User: The target is a cupredoxin-like domain-containing protein from Alicyclobacillus.

Target sequence: MPRWMAAAAVCLVCVFPANAEAAARTVEIQATDQGFVPANVIAMVDQPIHLHVVNKGTRVHQFSIPFYRIFSRNLGPGEVTDIEFAPWTQGRYEMASDPGGNMSPEFRGWFIVTDQK

Starting minibinder: EEPLPEPLTPREEAAFRRYEGRKLKPPRPREVKINYPFRGGVYVLRTPRSVEEAERQLREFLRAYKESGEIPEEDYRRAFLRFLQAALDDLYRQ

Expert: All structures and outcomes discussed here are model predictions, with no experimental test behind them.

User: What does F83Q do to the binder?

Expert: Predicted binding is much stronger, and this candidate becomes the working design. Phe83, in the binder's third helix, rests against target Arg69, whereas Gln83 hydrogen-bonds to the backbone of Arg69 and Phe71. Its amide probably satisfies polar groups that a phenyl ring cannot, outweighing a lost salt bridge between binder Arg82 and target Asp98.

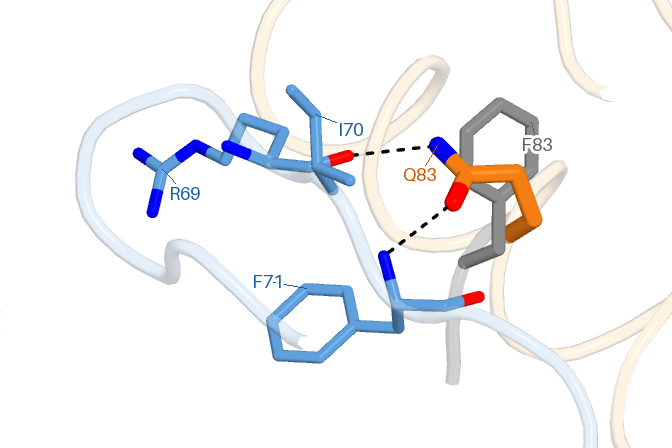
F83Q beside target Arg69, Ile70 and Phe71, with the old side chain gray, the new one orange and target residues blue. Throughout, dashed lines are the polar contacts of just the one model drawn; some don't hold up in repeat predictions, and the text doesn't count them.

User: What about N35E with A86P?

Expert: The pair is predicted to be very damaging, leaving no reliable binding arrangement. In the working design, Asn35 on the binder's first strand hydrogen-bonds to target Thr81 and Asp82, and helical Ala86 touches target Phe71. Glutamate could repel Asp82 and proline could disrupt the helix, so either may be responsible.

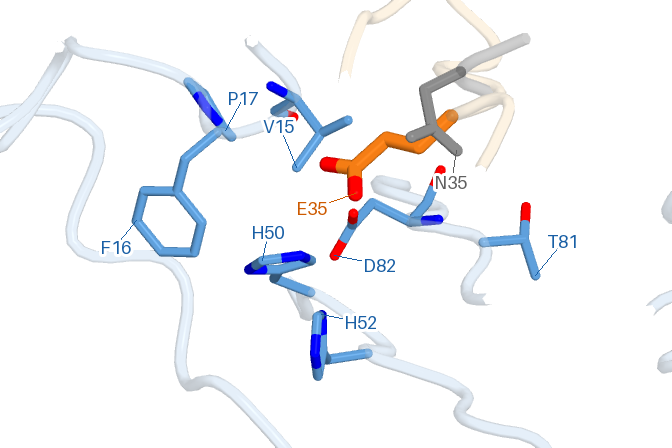
N35E overlaid on the earlier pose, near target Thr81 and Asp82.

User: And R30W with V42W?

Expert: These are predicted to be tolerated, without a clear gain, so neither is kept. Trp30, in a binder loop, preserves arginine's contact with target Trp88, also touches Ala86 and hydrogen-bonds to Asp46. Position 42, on the binder's second strand, has no lasting target contact with either side chain.

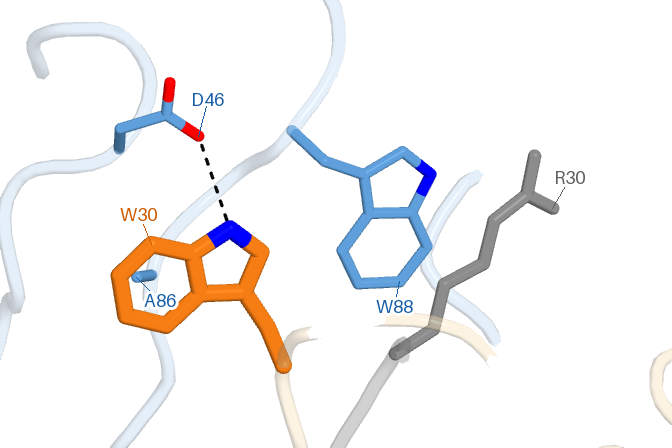
R30W with target Asp46, Ala86 and Trp88.

User: How do I34M and N35S fare?

Expert: Predicted affinity increases, and both enter the working design. On the binder's first strand, Ile34 touches only target Ile83, while the longer, flexible Met34 also reaches Phe71 and Ser72. Ser35 preserves the backbone pairing with target Asp82. Fuller packing may explain the gain, though the two replacements are not assessed separately.

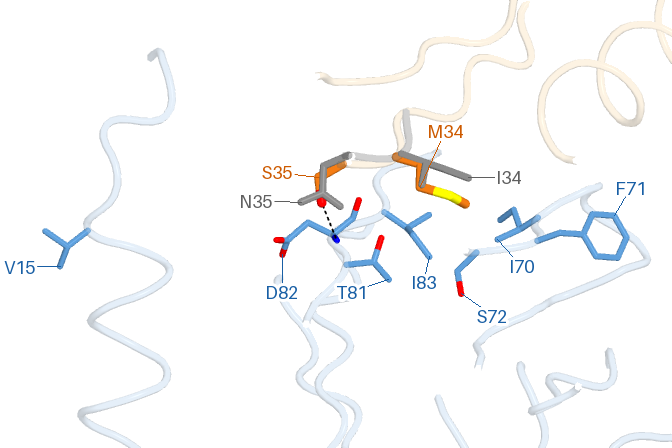
I34M and N35S near target Phe71, Ser72, Thr81, Asp82 and Ile83.

User: What happens with A79L?

Expert: It gives a far poorer predicted binder and is dropped. Leucine, like alanine, lies against target Arg73 from the third helix. Binder Arg78 gains a hydrogen bond to the backbone of target Gly100, but binder Val32 loses contact with target Ile70. The extra bulk probably disturbs how the helix sits.

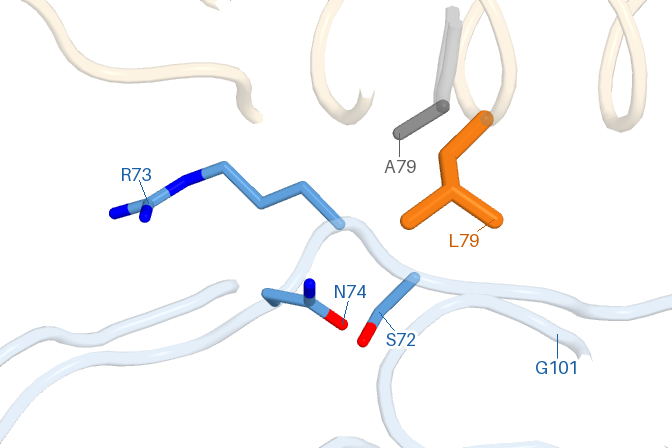
A79L beside target Ser72, Arg73 and Asn74.

User: How about R28K with R82S?

Expert: Predicted binding is much weaker, so the working design stands. Binder loop position 28 has no stable contact before or after. In the helix, Arg82 lies against target Phe71, a contact the short serine loses, and the binder shifts. That loss is the likelier cause, though it is not isolated.

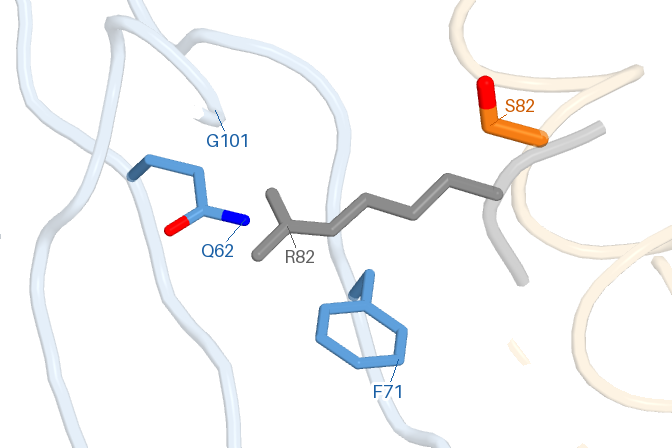
R82S near target Gln62, Phe71 and Gly101.

User: What do R30Y and V32I do?

Expert: Together they are predicted to be advantageous, and both are carried forward. These binder loop positions keep their partners: Tyr30 meets target Trp88, and Ile32 meets target Ile70 and Phe85. An aromatic ring and a slightly larger aliphatic group may fit this hydrophobic patch more closely, but the contacts alone do not explain the gain.

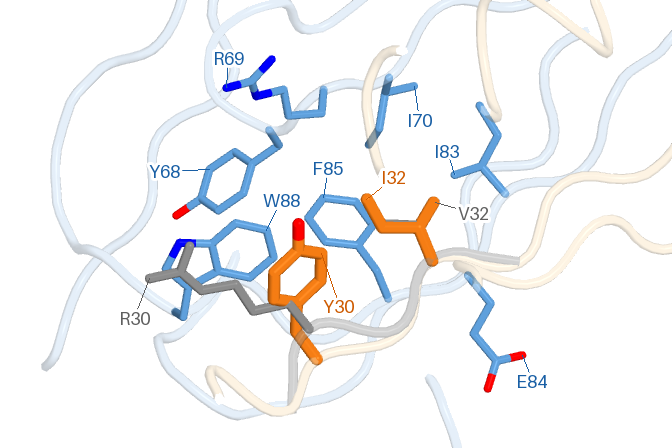
R30Y and V32I near target Ile70, Phe85 and Trp88.

User: And V42Y with A79T?

Expert: Predicted affinity decreases, and neither is retained. Unlike valine, binder Tyr42 reaches the target, touching Val10 and Val13 and hydrogen-bonding to the Val10 backbone. Thr79 still meets target Arg73, and binder Met34, Tyr36 and Pro37 gain contacts. These additions do not explain the decline. Threonine may crowd position 79, as leucine seems to, and its branching suits helices poorly.

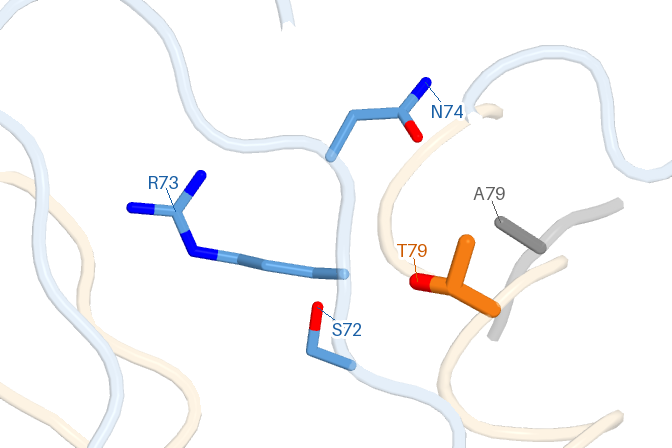
A79T beside target Ser72, Arg73 and Asn74.

User: What about E31R with D75K?

Expert: This is a poorer predicted binder, so it is set aside. Binder loop position 31 only grazes target Glu84, Phe85 and Ala86 with either residue. In the helix, Lys75 loses aspartate's faint contact with target Asn74. Such small differences explain little, although a positive charge near target Arg73 could be unfavorable.

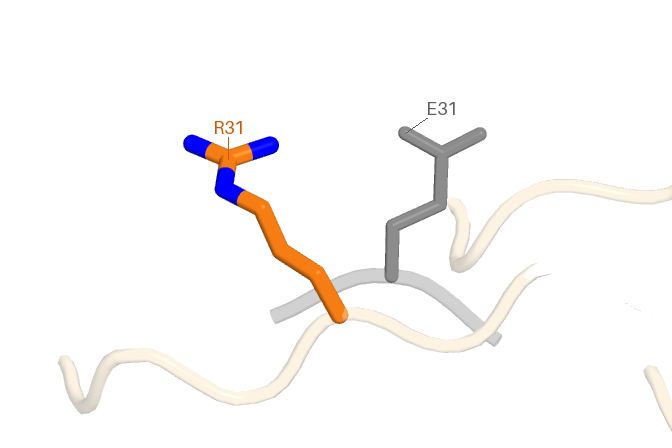
E31R, with no target residue close enough to be drawn.

User: How do Y76L and A86W turn out?

Expert: They are predicted to be very harmful and are not kept. Helical Tyr76 both lies against target Arg73 and hydrogen-bonds to it, and leucine does neither. Trp86 touches target Arg69 and Phe71 as alanine does, but is far bulkier, and the binder moves. Lost anchoring, crowding or both could be responsible.

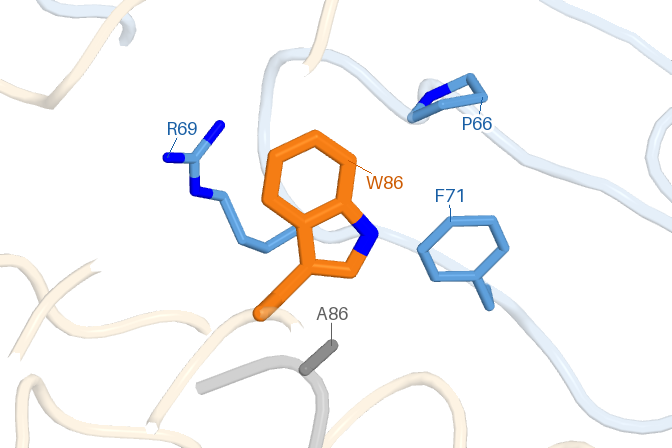
A86W near target Pro66, Arg69 and Phe71.

User: What about G40K with V42Y?

Expert: Predicted binding is weaker, leaving the working design unchanged. Binder loop position 40 stays out of steady contact, while Tyr42 now touches target Asp82 and hydrogen-bonds to Glu84. Other contacts form, including a salt bridge from binder Arg28 to target Asp46. However, binder Gln83 loses its bonds to the target backbone and binder Tyr36 leaves target Arg73, which probably costs more.

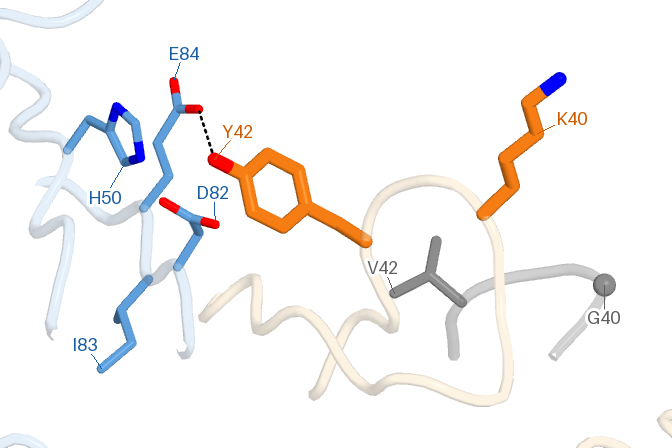
G40K and V42Y near target Asp82 and Glu84, with the old binder overlaid on the new pose.

User: And Q83L with D90W?

Expert: Predicted affinity decreases sharply, with no dependable pose, and both are discarded. Leucine's side chain cannot reproduce the bonds from binder Gln83 to the backbone of target Arg69 and Phe71. Tryptophan cannot form the salt bridge between binder Asp90 and Arg69. The helix thus gives up polar anchors at both positions.

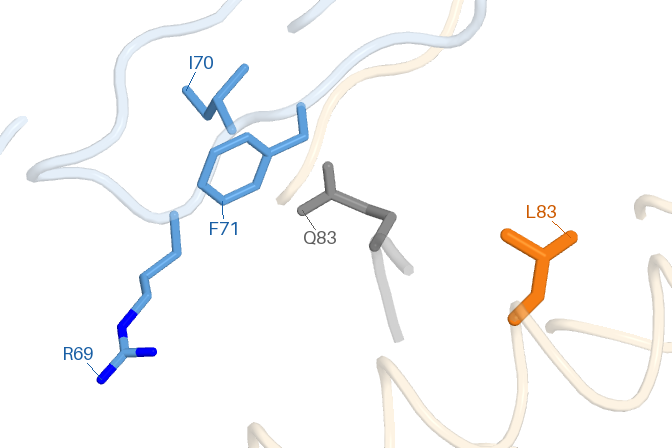
Q83L overlaid on the earlier pose, beside target Arg69, Ile70 and Phe71.

User: What do K33Y and D75E do?

Expert: They are predicted to be harmless but no real improvement, so the working design stays. Binder Tyr33 keeps the strand's main-chain bond with target Glu84 and adds contact with Phe16. Binder Glu75 reaches target Asn74 more fully than aspartate, hydrogen-bonding to its backbone. Main-chain pairing can survive a side-chain swap, which may explain the tolerance at position 33.

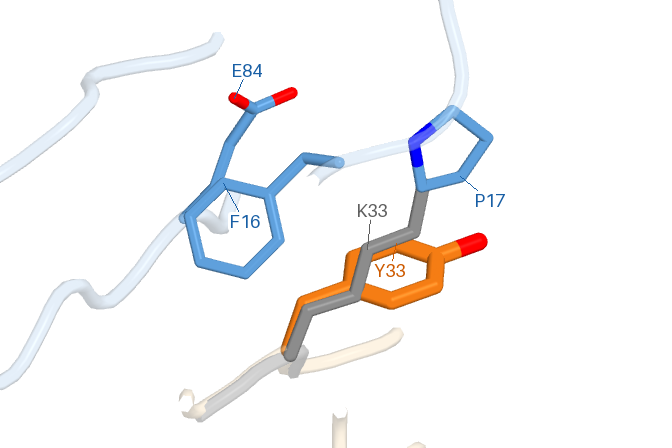
K33Y near target Phe16, Pro17 and Glu84, with the old binder overlaid on the new pose.

User: How about S35R with Q83L?

Expert: Predicted binding is far weaker, with no convincing placement on the target, so neither is adopted. Binder Ser35 normally sits against target Thr81 and Asp82, where a long arginine might be crowded. Losing the hydrogen bonds of binder Gln83 could also suffice, so arginine's own effect is unknown.

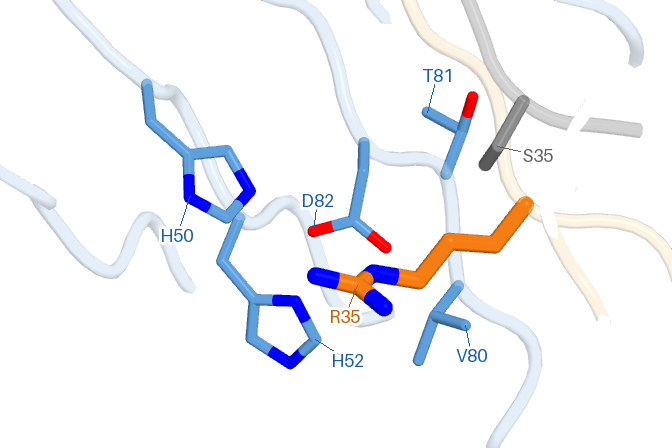
S35R overlaid on the earlier pose, near target Thr81 and Asp82.

User: And Q83L with A86P?

Expert: This pair is predicted to be severely damaging and is dropped, as the model finds no trustworthy complex. Both binder positions face target Arg69 and Phe71 in the working design. Leucine removes the bonding amide, and proline may kink the helix one turn later.

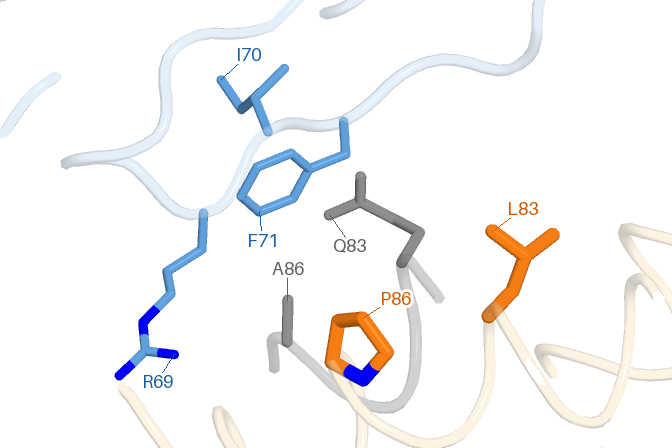
Q83L and A86P overlaid on the earlier pose, beside target Arg69, Ile70 and Phe71.

User: What about M34Y with Q83L?

Expert: The candidate is a much poorer predicted binder, with an uncertain pose, and is not kept. A rigid tyrosine may not fit where binder Met34 lies among target Phe71, Ser72 and Ile83. Yet every candidate containing Q83L loses a reliable pose, which points to that replacement, although it never appears alone.

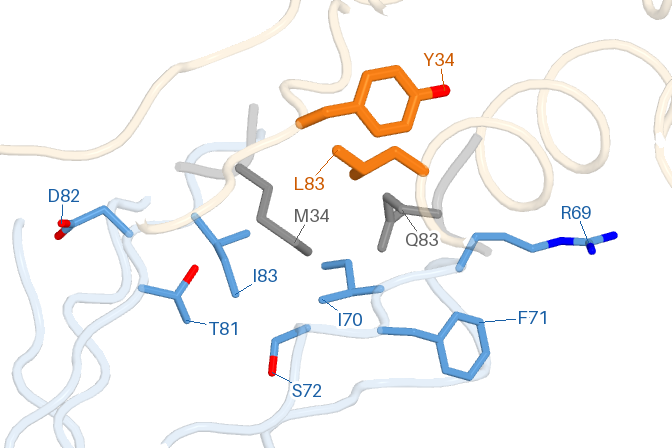
M34Y and Q83L overlaid on the earlier pose, near target Arg69, Phe71, Ser72 and Ile83.

User: Which design is best overall?

Expert: The working design carrying R30Y, V32I, I34M, N35S and F83Q. Its predicted binding is far stronger than the starting design's, and its interface is modelled with confidence.

Final sequence: EEPLPEPLTPREEAAFRRYEGRKLKPPRPYEIKMSYPFRGGVYVLRTPRSVEEAERQLREFLRAYKESGEIPEEDYRRAFLRQLQAALDDLYRQ

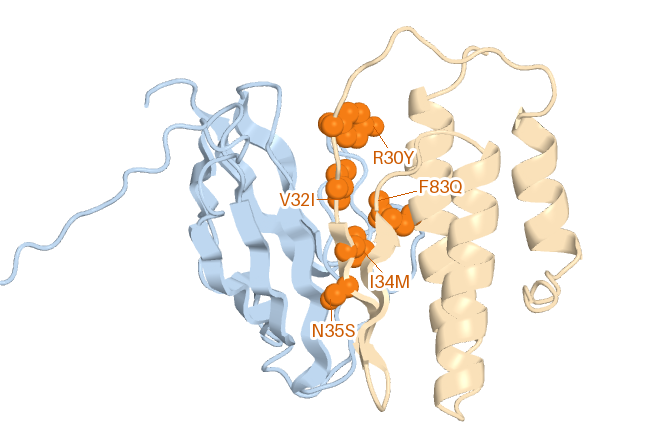
The final complex, with the target pale blue, the binder pale orange and side chains that differ from the start as orange spheres.

User: What does this target want from a binder?

Expert: The predictions favor a strand and a helix working together. Binder positions 33 and 35 pair through their backbones with target Glu84 and Asp82, with a small polar serine suiting 35. Hydrophobic Ile32 and Met34 cover target Ile70, Phe85, Phe71 and Ile83, while aromatic Tyr30 meets target Trp88.

On the helix, the clearest preference is glutamine at 83, bonding to the backbone of target Arg69 and Phe71. The favored design also keeps small alanines at 79 and 86, binder Tyr36 and Tyr76 against target Arg73, a long Arg82 against target Phe71, and an acidic Asp90 paired with target Arg69.

The predictions argue against a hydrophobic residue at 83 or added bulk at 79. Evidence from paired replacements also cautions against proline or tryptophan at 86, long charged residues at 35, tyrosine at 42, and giving up Tyr76 or Arg82. Extra peripheral contacts bring no reliable predicted benefit, especially when the central hydrogen bonds are lost.